# Tuning a minibinder against an ABC transporter domain

The target was an ABC transporter domain-containing protein from Pseudomonadota. The site combined exposed hydrophobic side chains with several basic ones, spread over loops and short stretches of helix.

Target sequence: MLEVRNVSRRFGGLQAVRDVSFSVRRGMILGIIGPNGAGKTTLFNLLNGFLRPDTGQVRVNGVDMAGRKPHVLCAAGMGRTFQVMRPFMRLTVLQNVQVGAYVKARNEAHARELAHQAVARVGLGDCADQVACTLTTRQLRLMELARALAGQPELLLLDETLAGLGHGEVDDVLAVIRALSQEGVTIVIIEHTMQAMVRLVDQFVVLDHGEVLVVGDPASITRDSRVVQAYLGKKWSAKDA

Starting binder, 79 residues: DKEIQDALDKMRAKLAEVDVIELSEKLKEILEEFVKASKDEPNYEEYKKLLDEVESAKTEEERFQRGVEAMVKILSMNQ

Predicted structure:
């Protein structure tokens, strides 16, 4: 589904990502974690094609994503979440989600239908006519997810989808993400905290200083001394625990 | 590149089924409202430039494609 092949990217004197390789099978949830400054954001932008690697390739269903136009990315089945922009906060949930449908829609009625389906998939059906600026943080994260789903992606890239959520709210969002994976959506998610991710992902990629420190399942990663050491400059998972 | 050409062929076949006139018009309307509401945003001038590029399209298919590109680009600028 997704193949990352020896990807490197430098910005001036900073080696942001160096020789990163991993793969994601269809329907799998992959978590990318690491301390601040580990290269997570740079790697995410290399995965979604917004940054071109200096060397190596990022392939989605055999298509190299580097430097591709939006319609090529759409044809490859890639979706990603975006934060709701200030001007869109005045639109309803349905209107926001429908923006994501236009990459797939055949006409306006079809775009609205796709939007309704995506809103329902994340559990916001009762809120479809509610204006986005009146939503809770949980509802905003779910709406952002629904907007990405409206384009019917095969690969879904999630960035900080859990940001600003309390413990009970995290569980609600994780349940939605898990259901998407069970329906066959392939998911790559980036978060700072390990605690929520351990319950969600099938596999971790742990970044440190722009390199893959370790790849493994949640059980092995939580016991890996290299992972613990990489986080030593912070209370080990003070936010994660 | 054959992989790129295959992706483009899939998109072209999908676009043949699409009501390009209706969708390009609706997407342009959405972009216009967004740019109007964005006058105080840091990236306003870039958003306006993207709308100008959509409006300068010579065909409805081109306008729709530029509209999709503009929307994705706008969304990515605040990430």
């Amino acid at each position: 589904m997704l193949e990352v092949r020896n990807v490197s990217r430098r910005f001036g004197g900073l080696q942001a990502v160096r020789d990163v390789s991993f793969s994601v099978r269809r329907g799998m949830i992959l978590g990318i974690i690491g301390p601040n400054g580990a290269g997570k954001t740079t790697l995410f932008n290399l995965l979604n094609g917004f940054l071109r690697p200096d060397t190596g390739q990022v392939r989605v269903n055999g298509v190299d994503m580097a430097g591709r136009k939006p319609h090529v990315l759409c044809a490859a089945g890639m979706g990603r979440t975006f934060q709701v922009m200030r001007p869109f906060m005045r639109l309803t949930v349905l209107q926001n989600v429908q923006v994501g449908a236009y990459v797939k829609a055949r006409n306006e009625a079809h775009a609205r239908e796709l939007a309704h389906q995506a809103v329902a998939r994340v559990g916001l059906g009762d809120c479809a006519d509610q204006v986005a600026c009146t939503l809770t943080t949980r509802q905003l994260r779910l709406m952002e997810l629904a907007r990405a789903l409206a384009g019917q992606p095969e690969l879904l890239l999630l960035d900080e989808t859990l940001a600003g959520l309390g413990h009970g709210e995290v569980d609600d969002v994780l349940a939605v993400i898990r259901a998407l994976s069970q329906e066959g959506v392939t998911i790559v998610i980036i978060e700072h905290t390990m605690q929520a991710m351990v319950r969600l992902v099938d596999q971790f990629v742990v970044l440190d200083h722009g390199e893959v420190l370790v790849v493994g399942d949640p059980a092995s990663i939580t016991r890996d001394s290299r992972v613990v050491q990489a986080y030593l400059g912070k209370k080990w998972s003070a936010k994660d625990a | 590149d054959k992989e790129i050409q295959d992706a483009l062929d899939k998109m072209r076949a999908k676009l043949a089924e699409v009501d390009v006139i209706e969708l390009s018009e609706k997407l342009k309307e959405i972009l216009e409202e967004f740019v109007k509401a964005s006058k105080d945003e840091p990236n306003y001038e870039e958003y306006k430039k993207l709308l100008d590029e959509v409006e300068s399209a010579k065909t409805e298919e081109e306008r729709f494609q530029r509209g999709v590109e503009a929307m994705v680009k706008i969304l990515s600028m605040n990430q």

The binder initially met the target mainly through its first and third helices and its C-terminal tail. All structures and outcomes here are model predictions, and none was tested experimentally. Each trial was made on, and compared with, the best design so far, called the working design.

## 1. Position 76

Introduced into this binder, S to G at position 76 was a large predicted improvement for binding. The serine, in helix 3, had rested against target F50, whereas glycine only grazed target F50 and F82. Removing the side chain may have let the helix settle more comfortably beside these rings. The substitution was carried forward.

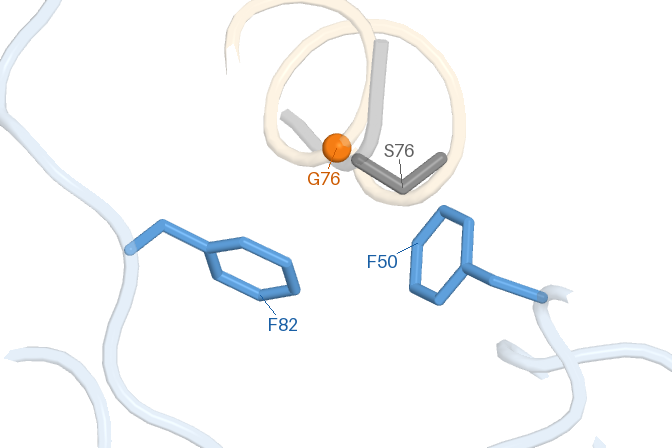
S to G at position 76 near target F50 and F82, with the old side chain gray, the new one orange and target residues blue. Only one of the repeated predictions is pictured each time, with dashes for its possible hydrogen bonds; the description keeps to bonds found in a majority of the models.

## 2. Position 23

With L to M at position 23, predicted affinity stayed about where it was. Both hydrophobic side chains reached from helix 1 to target Y102, A105, R106 and N107. Nearby, two hydrogen bonds to the target backbone disappeared while binder F64 and V68 met target Y102, perhaps an even trade. The working design was unchanged.

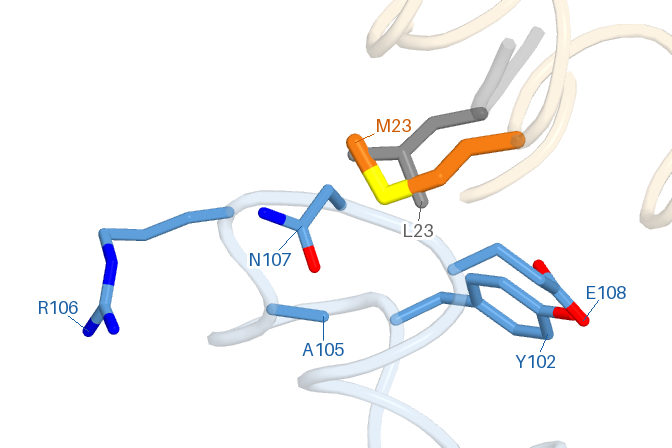
L to M at position 23, with target Y102 and A105 through E108.

## 3. Positions 74 and 78

With I to M at position 74 and N to Q at position 78, the binder's modelled hold loosened. Both original residues lay against target M85. The glutamine in the tail kept that contact, but the methionine in helix 3 nearly lost it. Branched isoleucine may have fitted better, although neither substitution was tried alone. Both were dropped.

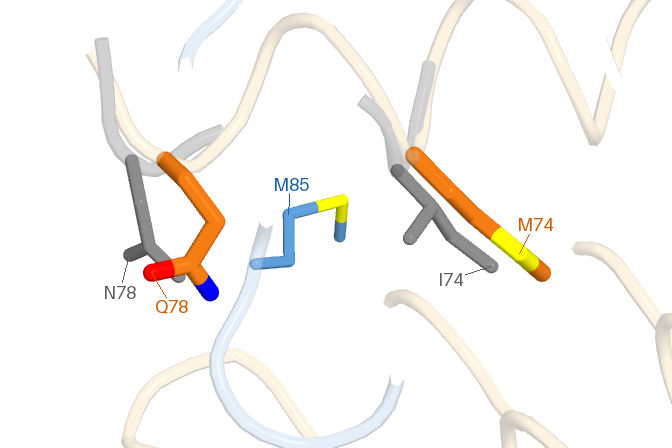
I to M at position 74 and N to Q at position 78, beside target M85.

## 4. Positions 69 and 76

With E to F at position 69 and G to A at position 76 applied, predicted binding was greatly reduced. Phenylalanine kept the glutamate's contact with target H71 but could not replace its salt bridge to target K69. Alanine put a side chain back against target F50. Lost charge pairing and renewed crowding in helix 3 were both plausible causes, and the pair was discarded.

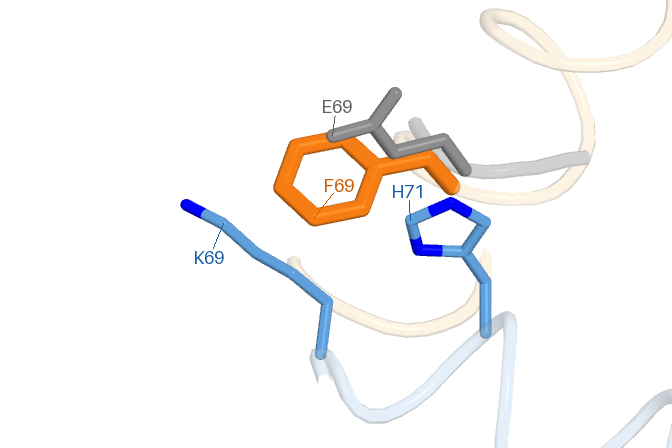
E to F at position 69, with target K69 and H71.

## 5. Positions 34 and 71

Introduced together, F to L at position 34 and M to L at position 71 were a predicted setback. L34 in helix 1 still touched target M85, P87 and F88. L71 in helix 3 kept target V99 but lost F88, possibly because leucine has less reach than methionine. Binder E41 also lost packing against target R86 and P87. Neither substitution was kept.

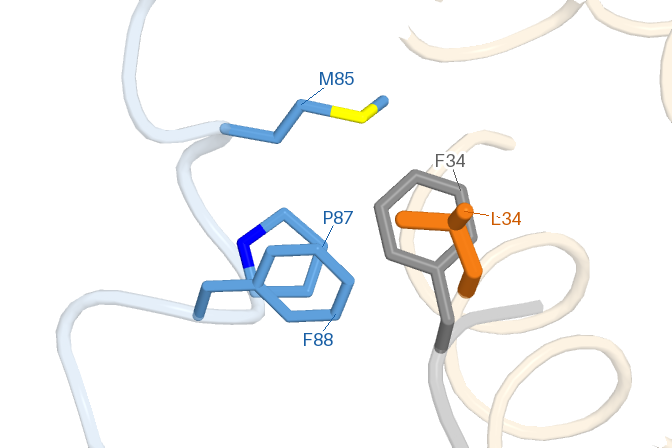
F to L at position 34, with target M85, P87 and F88.

## 6. Positions 17 and 79

After E to V at position 17 and Q to Y at position 79, expected affinity decreased. E17 in helix 1 had only brushed target R106, but the terminal Q79 had packed against target F82 and hydrogen-bonded to the Q83 backbone. Neither replacement made a lasting contact, and the pose shifted. Losing the tail's attachment was a plausible cause, and the working design stood.

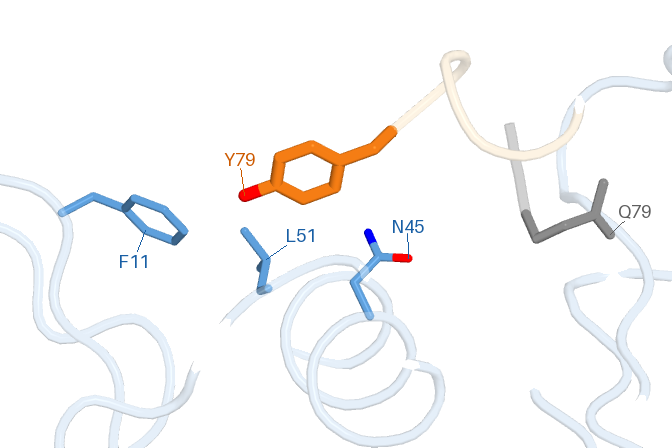
Q to Y at position 79, with the old binder laid onto the new pose and target F11, N45 and L51 drawn.

## 7. Position 14

With K to E at position 14, the computed hold on the target weakened. In the starting design this helix 1 lysine had sat near target K104, so an acid might have seemed attractive. However, neither the working design's lysine nor the glutamate touched the target consistently. The contacts did not explain the result, and lysine stayed.

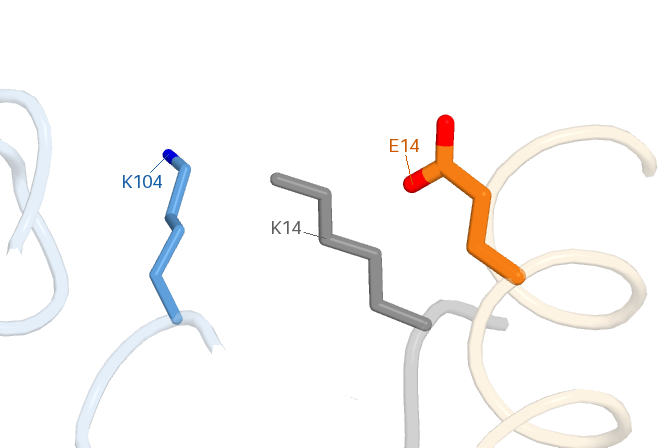
K to E at position 14, with target K104.

## 8. Positions 72 and 75

With V to L at position 72 and L to W at position 75 applied, modelled binding fell sharply. In helix 3, position 72 kept target H71 but traded P70 and C74 for F82. W75 kept target F82, lost F88 and reached M85, V99 and R147. Binder L27 and E41 lost packing too, suggesting that the added bulk disturbed the wider fit. The pair was dropped.

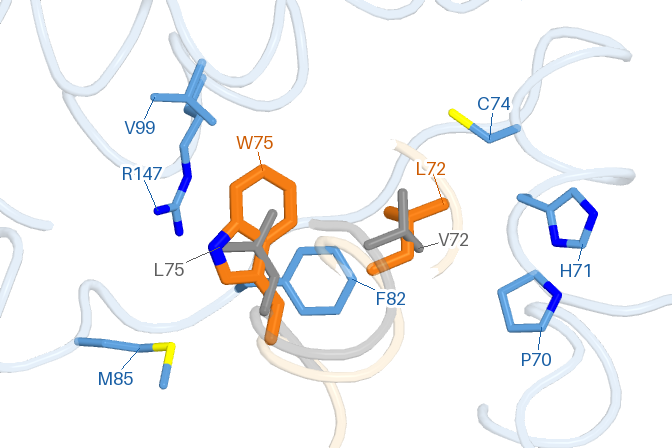
V to L at position 72 and L to W at position 75, among target P70, H71, C74, F82, M85, V99 and R147.

## 9. Positions 22 and 34

Introduced into helix 1, E to Q at position 22 and F to A at position 34 set predicted binding back. Glutamine lost the glutamate's hydrogen bond to the target E108 backbone, and alanine kept target P87 and F88 but no longer reached M85. The backbone hydrogen bond between binder D19 and target R106 also went. New contacts elsewhere apparently did not compensate, and neither substitution was retained.

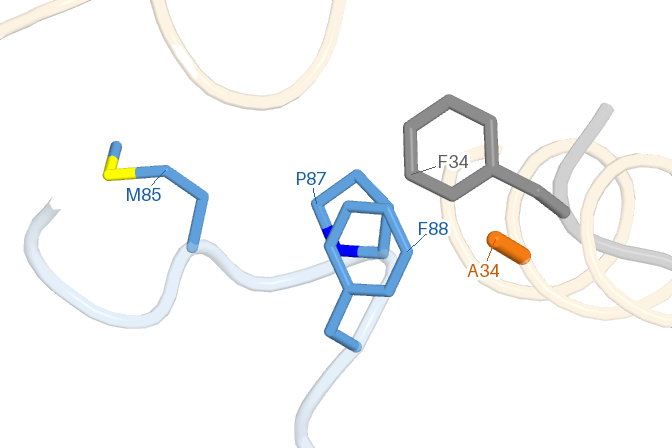
F to A at position 34, with target M85, P87 and F88.

## 10. Positions 34 and 76

Given F to K at position 34 and G to I at position 76, predicted affinity dropped steeply. The complex could not be modelled reliably, so there were no new contacts to read. Lysine may have brought a charge too near the hydrophobic target M85, P87 and F88, or isoleucine may have crowded target F50. The working design was unchanged.

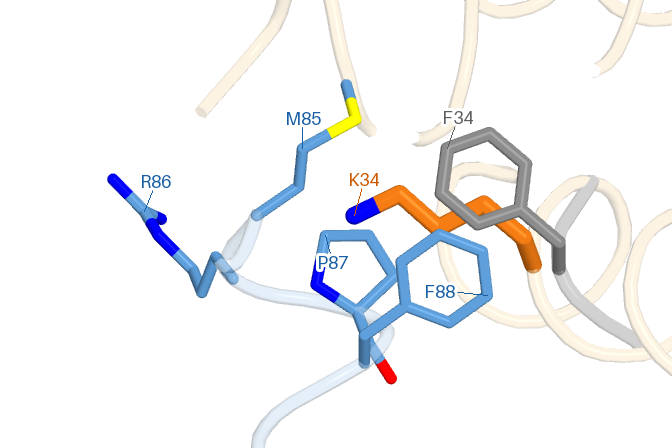
F to K at position 34, with the variant laid onto the earlier pose beside target M85 through F88.

## 11. Position 79

With Q to M at position 79, the predicted hold loosened. Methionine lost both the packing against target F82 and the hydrogen bond to the Q83 backbone. This single substitution echoed the tyrosine in trial 6, suggesting that glutamine's polar amide helped secure the tail. Glutamine stayed.

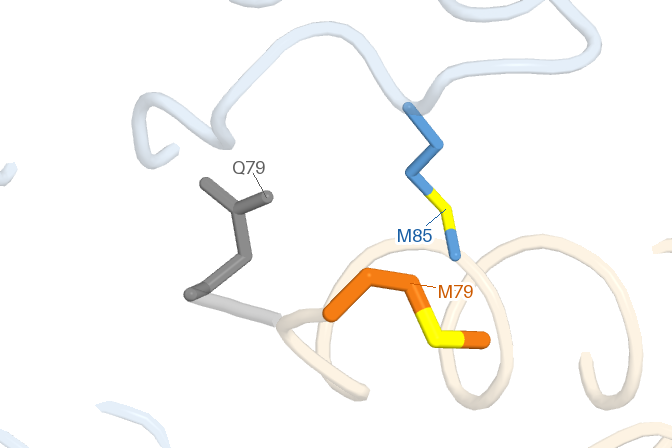
Q to M at position 79, with the old binder laid onto the new pose and target M85 drawn.

## 12. Positions 3 and 41

With E to D at position 3 and E to R at position 41 applied, computed binding was reduced. Position 3 in helix 1 stayed clear of the target. E41, in a loop, had packed against target R86 and P87 and formed a salt bridge with R86. Arginine made no stable contact and the binder adopted a different pose, consistent with charge repulsion. Both were dropped.

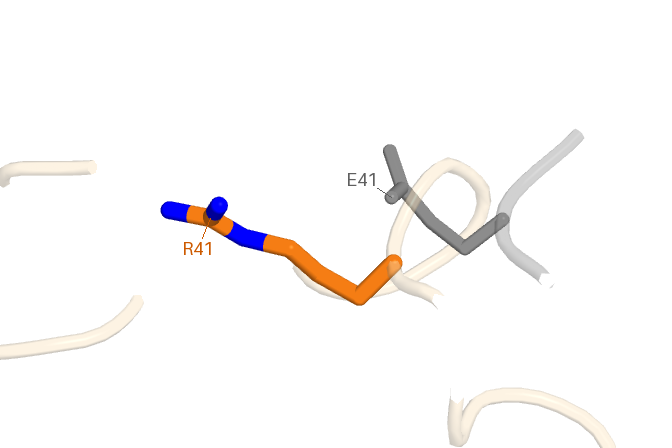
E to R at position 41, with the old binder laid onto the new pose and no target residue near enough to draw.

## 13. Positions 23 and 73

Introduced together, L to M at position 23 and K to L at position 73 were a predicted improvement. M23 kept leucine's partners, as in trial 2, where it was neutral alone. That pointed to position 73 in helix 3, where leucine removed a positive charge near target K69 and packed against target P70. Both substitutions entered the working design.

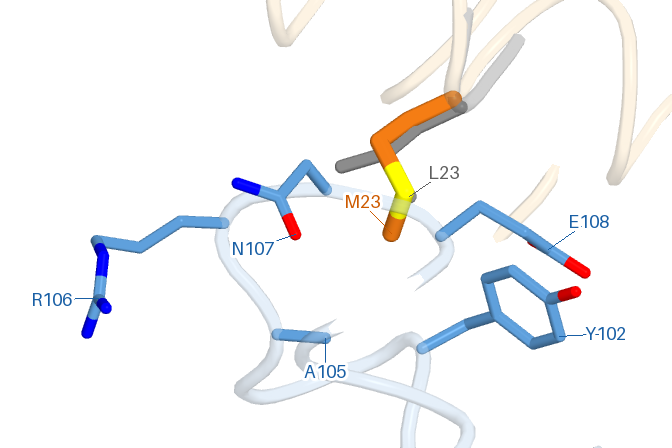
L to M at position 23, beside target Y102 and A105 through E108.

## 14. Positions 33 and 34

After E to D at position 33 and F to H at position 34, expected affinity increased. Neither acid at 33 held a target contact, and histidine kept only target F88, giving up M85 and P87. The pose shifted, bringing binder I30 onto target F88 and L91 and binder D19 onto target N107. This reseating of helix 1 may have outweighed the lost contacts, though neither substitution could be credited alone. Both were kept.

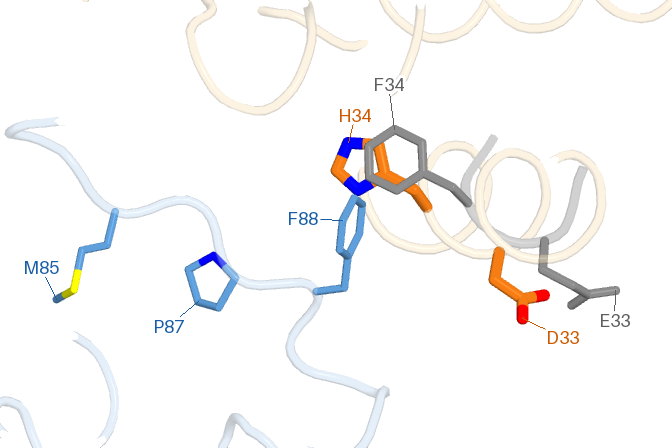
E to D at position 33 and F to H at position 34, near target M85, P87 and F88.

## 15. Position 19

With D to Y at position 19, the predicted hold became far weaker. The aspartate in helix 1 had rested against target N107, and the tyrosine variant gave no trustworthy pose. A large ring may not have fitted beside this target loop, or the negative charge may have mattered near target R106. Aspartate stayed.

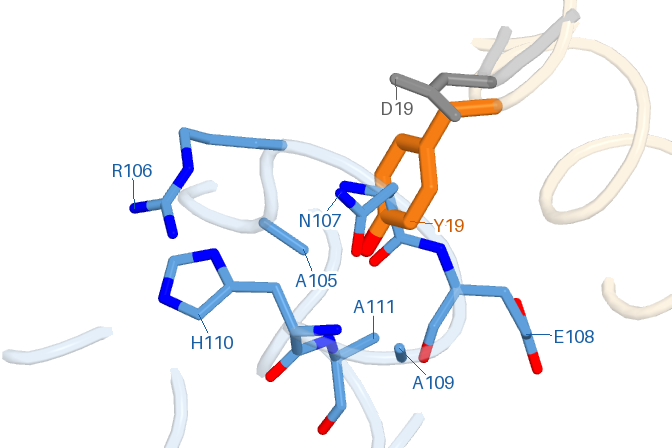
D to Y at position 19, with the variant laid onto the earlier pose beside target A105 through A111.

## 16. Positions 65 and 72

With Q to E at position 65 and V to W at position 72 applied, modelled binding was enhanced. Q65 had made no lasting contact, whereas E65 hydrogen-bonded to target H71 and packed against it. Valine had touched target P70 and H71, while tryptophan spanned H71, C74 and F82. Either helix 3 substitution could have offset the contacts lost by binder I30, L73 and L75. Both were carried forward.

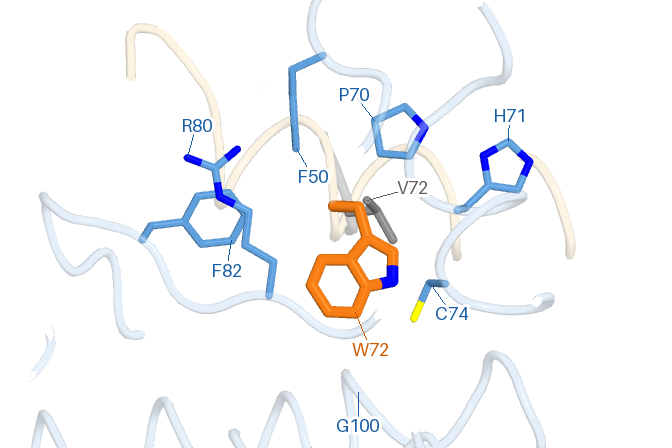
V to W at position 72, with target residues including P70, H71, C74 and F82.

## The resulting design

The design from trial 16 was the best overall, with a confidently modelled interface and far better predicted binding than the start. It carried M23, D33, H34, E65, W72, L73 and G76.

Final sequence: DKEIQDALDKMRAKLAEVDVIEMSEKLKEILEDHVKASKDEPNYEEYKKLLDEVESAKTEEERFERGVEAMWLILGMNQ

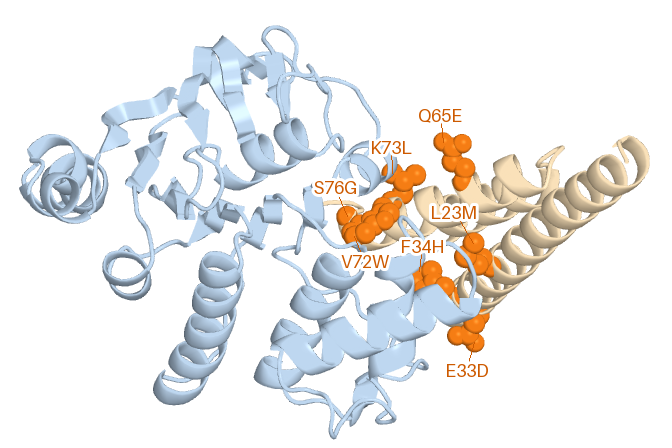
The whole final complex, with the target pale blue, the binder pale orange and side chains that differ from the start as orange spheres.

## What the predictions favored

On helix 3, the predictions favored glycine at 76, beside target F50 and F82, and hydrophobic packing around it: binder M71 on target F88 and V99, L73 on F50, I74 on F88, and L75 on F82 and R147. Acidic binder residues at 65 and 69 suited target H71 and K69. Tryptophan at 72 was favored together with E65.

On helix 1, they favored the small, acidic D19 beside target N107, leucine or methionine at 23 against target Y102 and its neighboring loop, and I30 with H34 against target F88. In the tail, they favored glutamine at 79, hydrogen-bonded to the target backbone at Q83 and V84.

They disfavored tyrosine at binder position 19, methionine at 79 and glutamate at 14, and probably lysine at 73 near target K69. Larger residues at 76, tryptophan at 75, arginine at 41 and loss of the acid at 69 also looked worth avoiding, although that evidence came mostly from paired substitutions.